Interviewer: The target is the nitrogen fixation regulation protein FixK from Erythrobacter sp. THAF29: MIAETLHRSEPPENVCLRDIEPFACCSPEVIARLETIAQRFALPSSEALPETGHGERIVFITGGAAKLIAPGTPKGHILAFQFPGDIVSISHRPEGSATLVALSELELVMFLAHEFLDAAEIDPALLRAVLVRSLDTIQRNRIRMMRLGHRTARQRVAGFLVNMGERLCGCTSGPCELDLPMGRGDIGNSLGLTIETVSRQFTELRGEGFVTTSGRSAVHIADIDALRREAGP

The starting binder is a nanobody, numbered sequentially along its chain: QVQLVESGGGLVQPGGSLRLSCAASGFTFRYLIMNWYRQVPGQGLEWVTSISTGGITNYADSVKGRFTVSRDNPKSTVSLQMNSLKPEDTGVYYCMARTPANYGYEHWGQGTQVTVSS

This is the structural model for those sequences.
Amino acid sequence: MIAETLHRSEPPENVCLRDIEPFACCSPEVIARLETIAQRFALPSSEALPETGHGERIVFITGGAAKLIAPGTPKGHILAFQFPGDIVSISHRPEGSATLVALSELELVMFLAHEFLDAAEIDPALLRAVLVRSLDTIQRNRIRMMRLGHRTARQRVAGFLVNMGERLCGCTSGPCELDLPMGRGDIGNSLGLTIETVSRQFTELRGEGFVTTSGRSAVHIADIDALRREAGP
Amino acid sequence: QVQLVESGGGLVQPGGSLRLSCAASGFTFRYLIMNWYRQVPGQGLEWVTSISTGGITNYADSVKGRFTVSRDNPKSTVSLQMNSLKPEDTGVYYCMARTPANYGYEHWGQGTQVTVSS
């Protein structure tokens, strides 16, 4: 399914810009203007967000899960996994190009960056909210870079599982049940590890009692604090 | 504009049950991870349970098997069924909502008092 047949479709019932967190406190004026320039997408699993011409885009993930992929290899390199509440900058410049690919049924709202900024400039609270979320994204990317540069395969996989438990389930201590929206190959790609290495680390963590796995995607973390210690400083 | 309102607290005998409810407004509920926390007298804030956007539930060891969290996305509510209540469950119970993206950006309700005493 190509996204042209889905873009500009009406959002699912109960999804208006004012119901999406950074927009909830905007004036009706700003909401109305943003609604006129918003592009909405609903993408099936595995589908890529289509390229829609030149210009920088700001994307708000509103439902589902995605991976952000940089080109440069046949499979691409996964820069990040994206979840509801994430704000993603998509550039069509060669040096900064990236694409979103759905991991599950993905919902998002997209704007041309300059049109968004022009509409939002009369609402400093909106710009502040977007800035704060963008700073959170920078922090997560920094942690990812540290993991790739200074951590063993075990530490990378353990850290990934802790991060997913915290992000997807809000787990901060104790046992954590979670459902991963990505496969072992994607985990490996994002961590700079082969699928075989990821699988070995899952097996080792399982054998040592840190996790159990079931089905395609279910993971039980016995004690997220203990697993965090395995991820290292 | 963004509001979480808890209800259902009260006084109950040890071994009794209560059902807490949290109604959300001002954002799209299906995008939220919903949590229950409690403030126990003389203790800090304690996480009790969570339910993910996809319905995956997690529980603190102290309540597992006794408490059940559920969500009703069409009604924008999360509920906490508390069975076999003990005096140590006494506290103010808070509903908290967030998205997976924003660990430091949390929305909290006003809390509802639960008292378990003989």
């Amino acid at each position: 399914m190509i996204a042209e047949t889905l873009h500009r479709s009406e959002p699912p019932e109960n999804v208006c810009l004012r119901d999406i967190e950074p927009f909830a406190c905007c004036s009706p004026e700003v909401i109305a203007r943003l609604e006129t320039i918003a592009q909405r997408f609903a993408l099936p699993s595995s589908e890529a967000l289509p390229e829609t011409g030149h210009g920088e885009r700001i994307v708000f993930i509103t439902g589902g899960a995605a991976k952000l992929i940089a080109p440069g290899t046949p499979k691409g390199h996964i820069l990040a996994f994206q979840f509801p509440g994430d704000i993603v900058s998509i550039s069509h410049r060669p040096e900064g190009s990236a694409t979103l690919v759905a991991l599950s049924e993905l919902e998002l709202v997209m704007f041309l960056a300059h049109e968004f900024l022009d509409a939002a400039e009369i609402d400093p609270a909106l710009l502040r909210a977007v800035l704060v979320r963008s700073l959170d994204t920078i922090q997560r990317n920094r942690i990812r870079m540290m993991r790739l540069g200074h951590r063993t395969a075990r530490q990378r996989v353990a850290g990934f599982l802790v991060n997913m438990g915290e992000r997807l389930c809000g787990c901060t201590s104790g046992p954590c049940e979670l459902d991963l929206p990505m496969g072992r190959g994607d985990i490996g790609n994002s961590l700079g590890l082969t699928i075989e290495t990821v699988s070995r680390q899952f097996t080792e963590l399982r054998g040592e009692g840190f996790v159990t796995t079931s089905g395609r995607s279910a993971v039980h973390i016995a004690d997220i604090d203990a697993l965090r210690r395995e991820a290292g400083p | 504009q963004v509001q979480l309102v808890e209800s259902g607290g009260g006084l109950v005998q040890p071994g009794g049950s209560l059902r807490l409810s949290c109604a959300a407004s001002g954002f799209t509920f299906r995008y939220l991870i919903m949590n229950w926390y409690r403030q126990v007298p003389g203790q800090g804030l304690e996480w009790v349970t969570s339910i993910s956007t996809g319905g995956i539930t997690n529980y603190a060891d102290s309540v597992k098997g006794r408490f059940t969290v559920s969500r009703d996305n069409p009604k924008s509510t999360v509920s906490l069924q508390m069975n076999s209540l003990k005096p140590e469950d006494t506290g103010v119970y808070y509903c908290m909502a967030r998205t997976p993206a924003n660990y430091g950006y949390e929305h909290w309700g006003q809390g509802t008092q639960v008292t378990v005493s003989s």

Designer: All structures and binding outcomes here are computer predictions from a model of the interface, not measurements.

Interviewer: The first trial is G26W, in the binder's CDR1. What happens?

Designer: Predicted binding is about the same. G26 only grazes the target's R18 and A24, while tryptophan rests against target E21. Binder A101 gains a backbone hydrogen bond with target P84, but binder T28 loses one with target D19, and binder P100 stops packing against target R167. These changes may cancel out. The starting design remains the template, the best design so far.

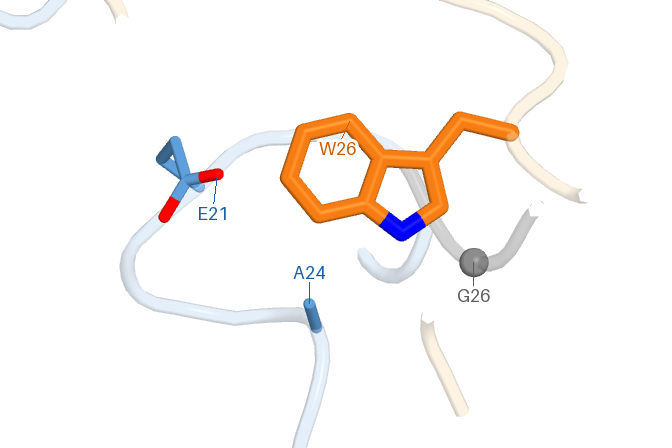
G26W is shown with the old residue in gray, the new one in orange and target E21 and A24 in blue. Throughout, dashed lines are the polar contacts of just the one model drawn; a bond that most other predictions lack is treated as absent in the text.

Interviewer: What about N35R, at the end of CDR1?

Designer: It makes little difference to predicted binding. N35 has no lasting contact, whereas arginine reaches target G170 and hydrogen-bonds to its backbone. Lost packing may offset that, between binder N58 and target C171 and between binder P100 and target R167. The edit is not kept.

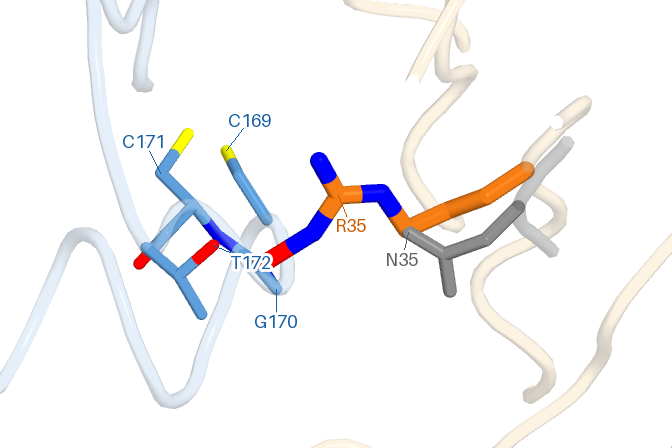
N35R is shown with target C169, G170, C171 and T172.

Interviewer: And T28R, in the same loop?

Designer: This is a comparable predicted binder, so T28 stays. Threonine hydrogen-bonds to the backbone of target D19. Arginine gives that up for salt bridges with target E13 and E107 and packing against V15. A positive charge suits those acidic neighbours, but apparently only enough to replace what is lost.

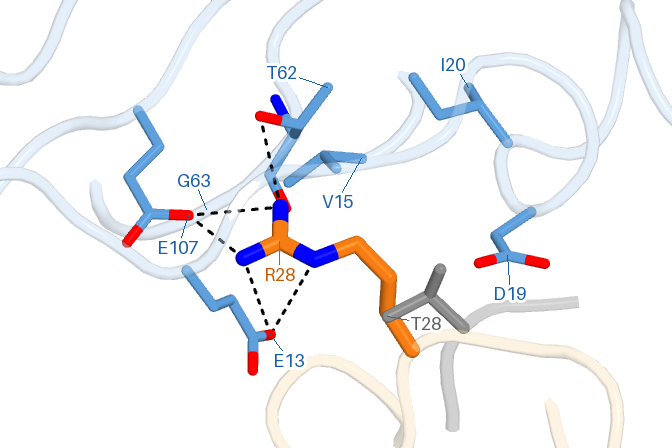
T28R is shown with target residues including E13, V15, D19 and E107.

Interviewer: How does A101F, in CDR3, fare?

Designer: Predicted binding is far weaker, and the edit is dropped. Alanine fits against target G85, while the phenylalanine variant has no reliable modelled placement. A small side chain can approach a glycine closely, so the ring may simply lack room.

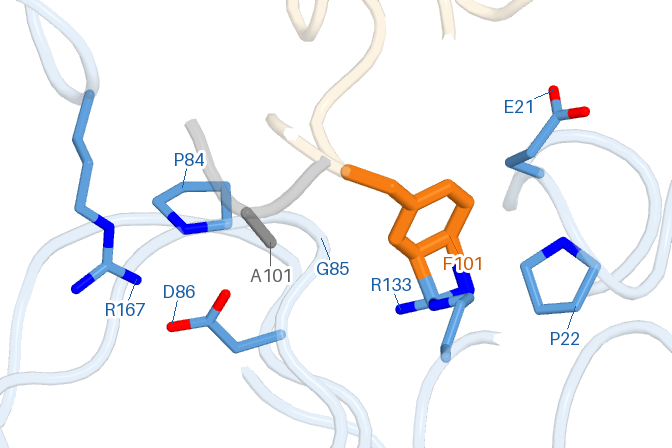
A101F is shown with target residues including P84, G85, D86 and R133.

Interviewer: What does P100R do, next door?

Designer: It gives a much poorer predicted binder. Proline sits against target F83, P84 and R167, and its backbone hydrogen-bonds to R167. With arginine, the complex is too uncertain to read contacts from. A long, positive side chain plausibly suits neither the nonpolar patch nor the target's arginine. The template keeps P100.

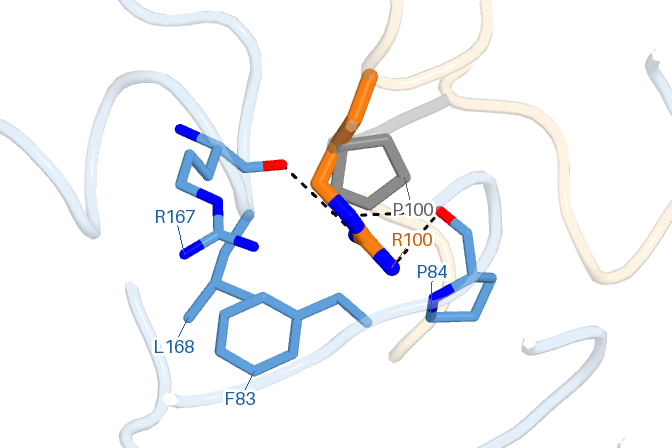
P100R is shown with target F83, P84, R167 and L168.

Interviewer: Over in CDR2, what comes of Y59M?

Designer: Predicted binding is essentially unchanged. Neither side chain makes sustained contact with the target. Binder T99 and P100 lose packing against target G85 and R167 respectively, at no evident cost. Y59 stays.

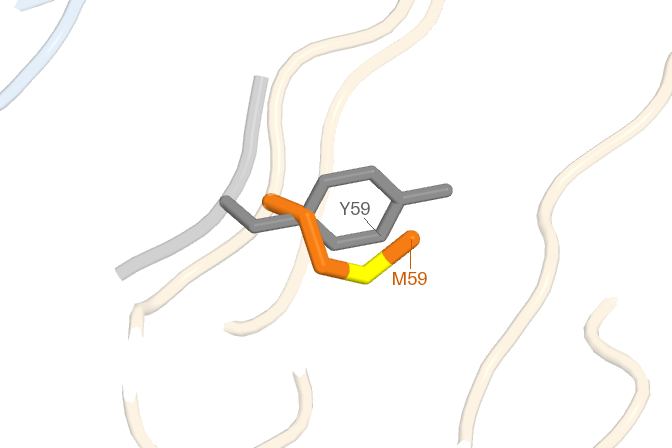
Y59M is shown with no target residue near enough to draw.

Interviewer: And P100W, back in CDR3?

Designer: Predicted binding is much weaker, so the template is unchanged. Proline's fit against target F83, P84 and R167 gives way to no dependable arrangement. Tryptophan is uncharged, so charge alone cannot explain both results here. Proline's compact size, or the way it constrains the loop, is a likelier reason.

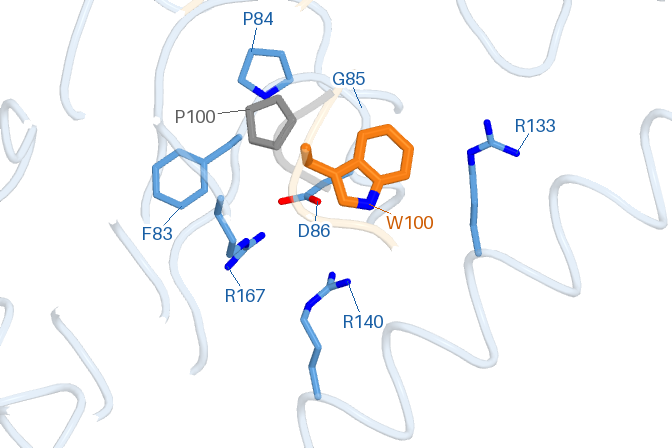
P100W is shown with target residues including F83, P84, R140 and R167.

Interviewer: What is the result of F27L, in CDR1?

Designer: It is a better predicted binder. Phenylalanine only brushes target D19, whereas leucine packs against I20 and E21. Binder A101 also gains a backbone hydrogen bond with target P84, though binder P100 loses packing against target R167. The smaller, branched side chain may settle more easily onto this target loop. F27L enters the template.

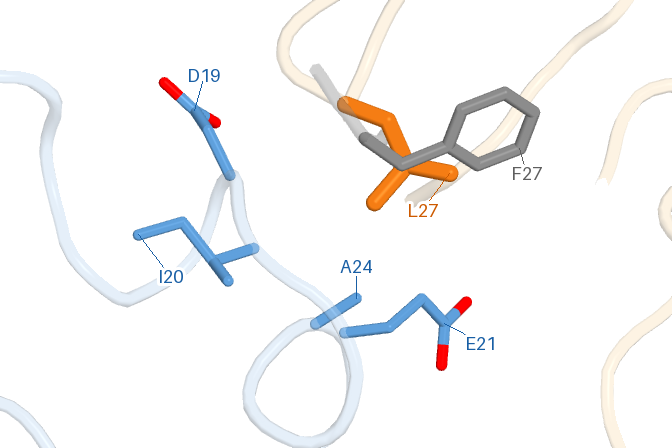
F27L is shown with target D19, I20, E21 and A24.

Interviewer: With L27 in place, how does P100R do?

Designer: Once again, predicted binding is far weaker. In this template, proline touches target F83, P84 and L168 and retains its backbone hydrogen bond to R167. Arginine leaves the binder's position unresolved, suggesting that the CDR1 change does not relax the preference for proline. P100 stays.

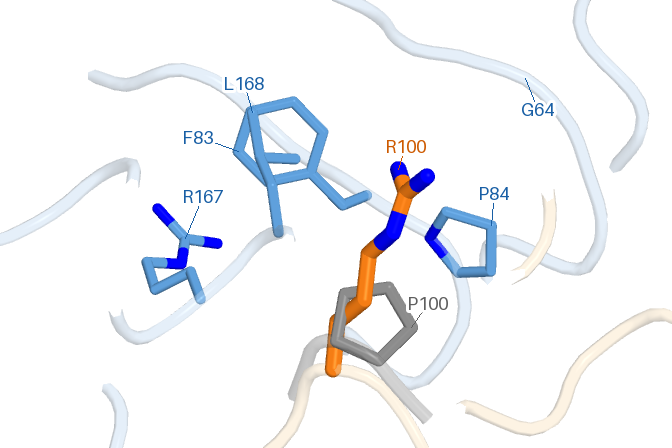
P100R is shown with target G64, F83, P84, R167 and L168.

Interviewer: What about I33L, in CDR1?

Designer: Predicted binding is stronger. Packing moves from target L168 with isoleucine to C169 with leucine, while binder P100 loses its backbone hydrogen bond to target R167. Leucine's different branching may fit the end of this helix better, but the contacts do not clearly explain the gain. The template now carries F27L and I33L.

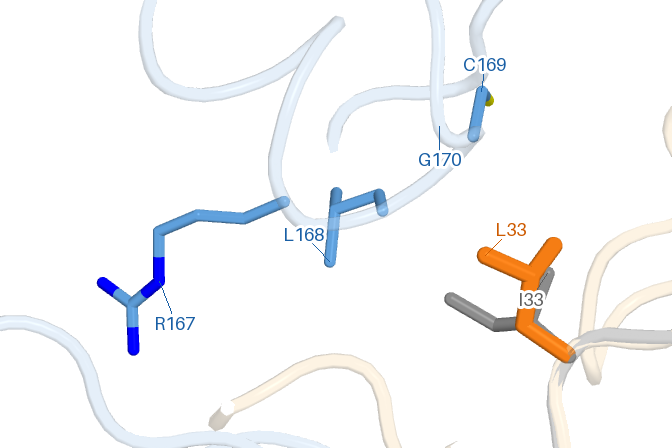
I33L is shown with target R167, L168, C169 and G170.

Interviewer: How does Y31M, also in CDR1, compare with that template?

Designer: It makes a better predicted binder. Tyrosine lies against target T62, G63 and E107 and hydrogen-bonds to E107. Methionine instead nestles against I20, T62 and P84, a largely nonpolar patch that may suit its flexible, hydrophobic chain.

CDR3 contacts change too. Binder P100 regains its backbone hydrogen bond to target R167, and the backbones of binder A101 and N102 bond to target R140. Binder T99 loses a hydrogen bond to target P84, and P100 loses contact with target L168. Some of the benefit may therefore be indirect. Y31M is carried forward.

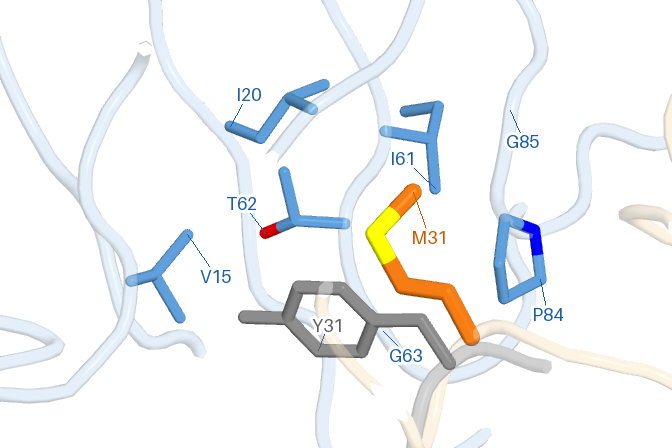
Y31M is shown with target residues including I20, T62, G63 and P84.

Interviewer: And R30K, just beside it?

Designer: Predicted binding holds about level. Both arginine and lysine form a salt bridge with target E107, so either positive side chain seems to serve. The template retains R30.

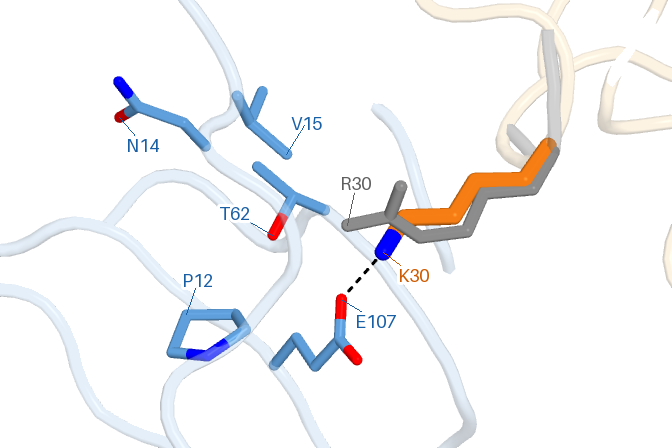
R30K is shown with target residues including V15, T62 and E107.

Interviewer: What happens with M31Q?

Designer: That is a poorer predicted binder. Glutamine only skims target I20, T62 and P84, where methionine packs, along with D19 and E21. The CDR3 backbone bonds to target R167 and R140 also disappear. Glutamine is similar in length but polar, so with the tyrosine result this suggests a preference for a flexible, nonpolar side chain. M31 stays.

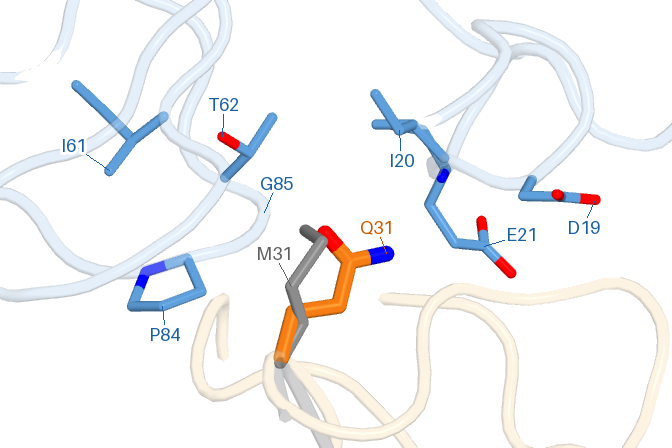
M31Q is shown with target residues including D19, I20, E21, T62 and P84.

Interviewer: And A101Q, in CDR3?

Designer: Predicted binding is weaker by a wide margin, and A101 is retained. Glutamine still packs against target G85 and D86 but lacks alanine's backbone hydrogen bonds to P84 and R140. Binder N102 also loses its bond to target R140, and binder Y103 its packing against target R133 and D136. New contacts from binder P100 to target L168 and binder Y105 to target D136 do not compensate. As with phenylalanine, extra bulk probably keeps the loop from seating closely.

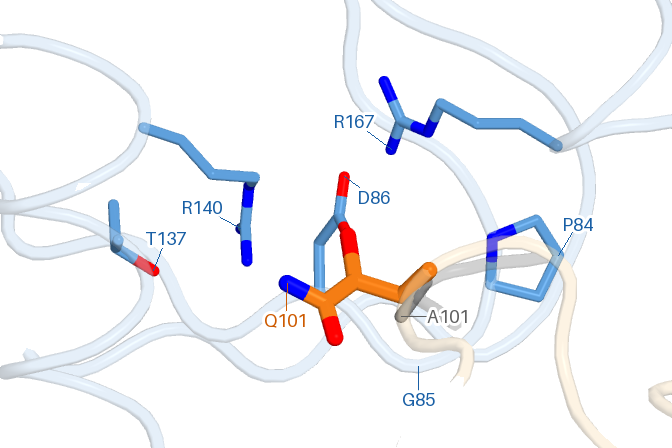
A101Q is shown with target residues including P84, G85, D86 and R140.

Interviewer: Which design is best overall?

Designer: The one carrying F27L, Y31M and I33L is a far better predicted binder than the start, with a confidently modelled interface. Its sequence is: QVQLVESGGGLVQPGGSLRLSCAASGLTFRMLLMNWYRQVPGQGLEWVTSISTGGITNYADSVKGRFTVSRDNPKSTVSLQMNSLKPEDTGVYYCMARTPANYGYEHWGQGTQVTVSS

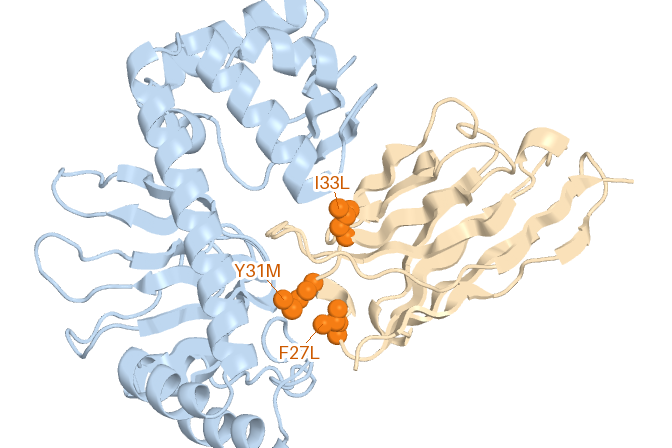
The final complex is shown with the target in pale blue, the binder in pale orange and the side chains changed by F27L, Y31M and I33L as orange spheres.

Interviewer: What does this target want from a binder?

Designer: The predictions favor compact residues in CDR3: proline at 100 against target F83 and P84, and alanine at 101 against G85 and D86, with the loop's backbone bonding to target P84, R140 and R167. In CDR1 they favor nonaromatic, hydrophobic side chains: leucine at 27 by target E21, methionine at 31 against I20, T62 and P84, and leucine at 33 on C169. Either arginine or lysine at 30 pairs with target E107.

The modelled interface also uses binder S50, I56 and N58 against target C169, C171, C176, E177 and D179. Binder R98 meets target E166 and R167, binder Y103 and Y105 meet target R133, and binder H107 meets target E21, though no trial tests these positions.

The predictions argue against large side chains at binder positions 100 and 101, and against polar glutamine in place of M31. New contacts from tryptophan at 26 or arginine at 28 or 35 bring no clear predicted gain, so weigh each added contact against those it displaces.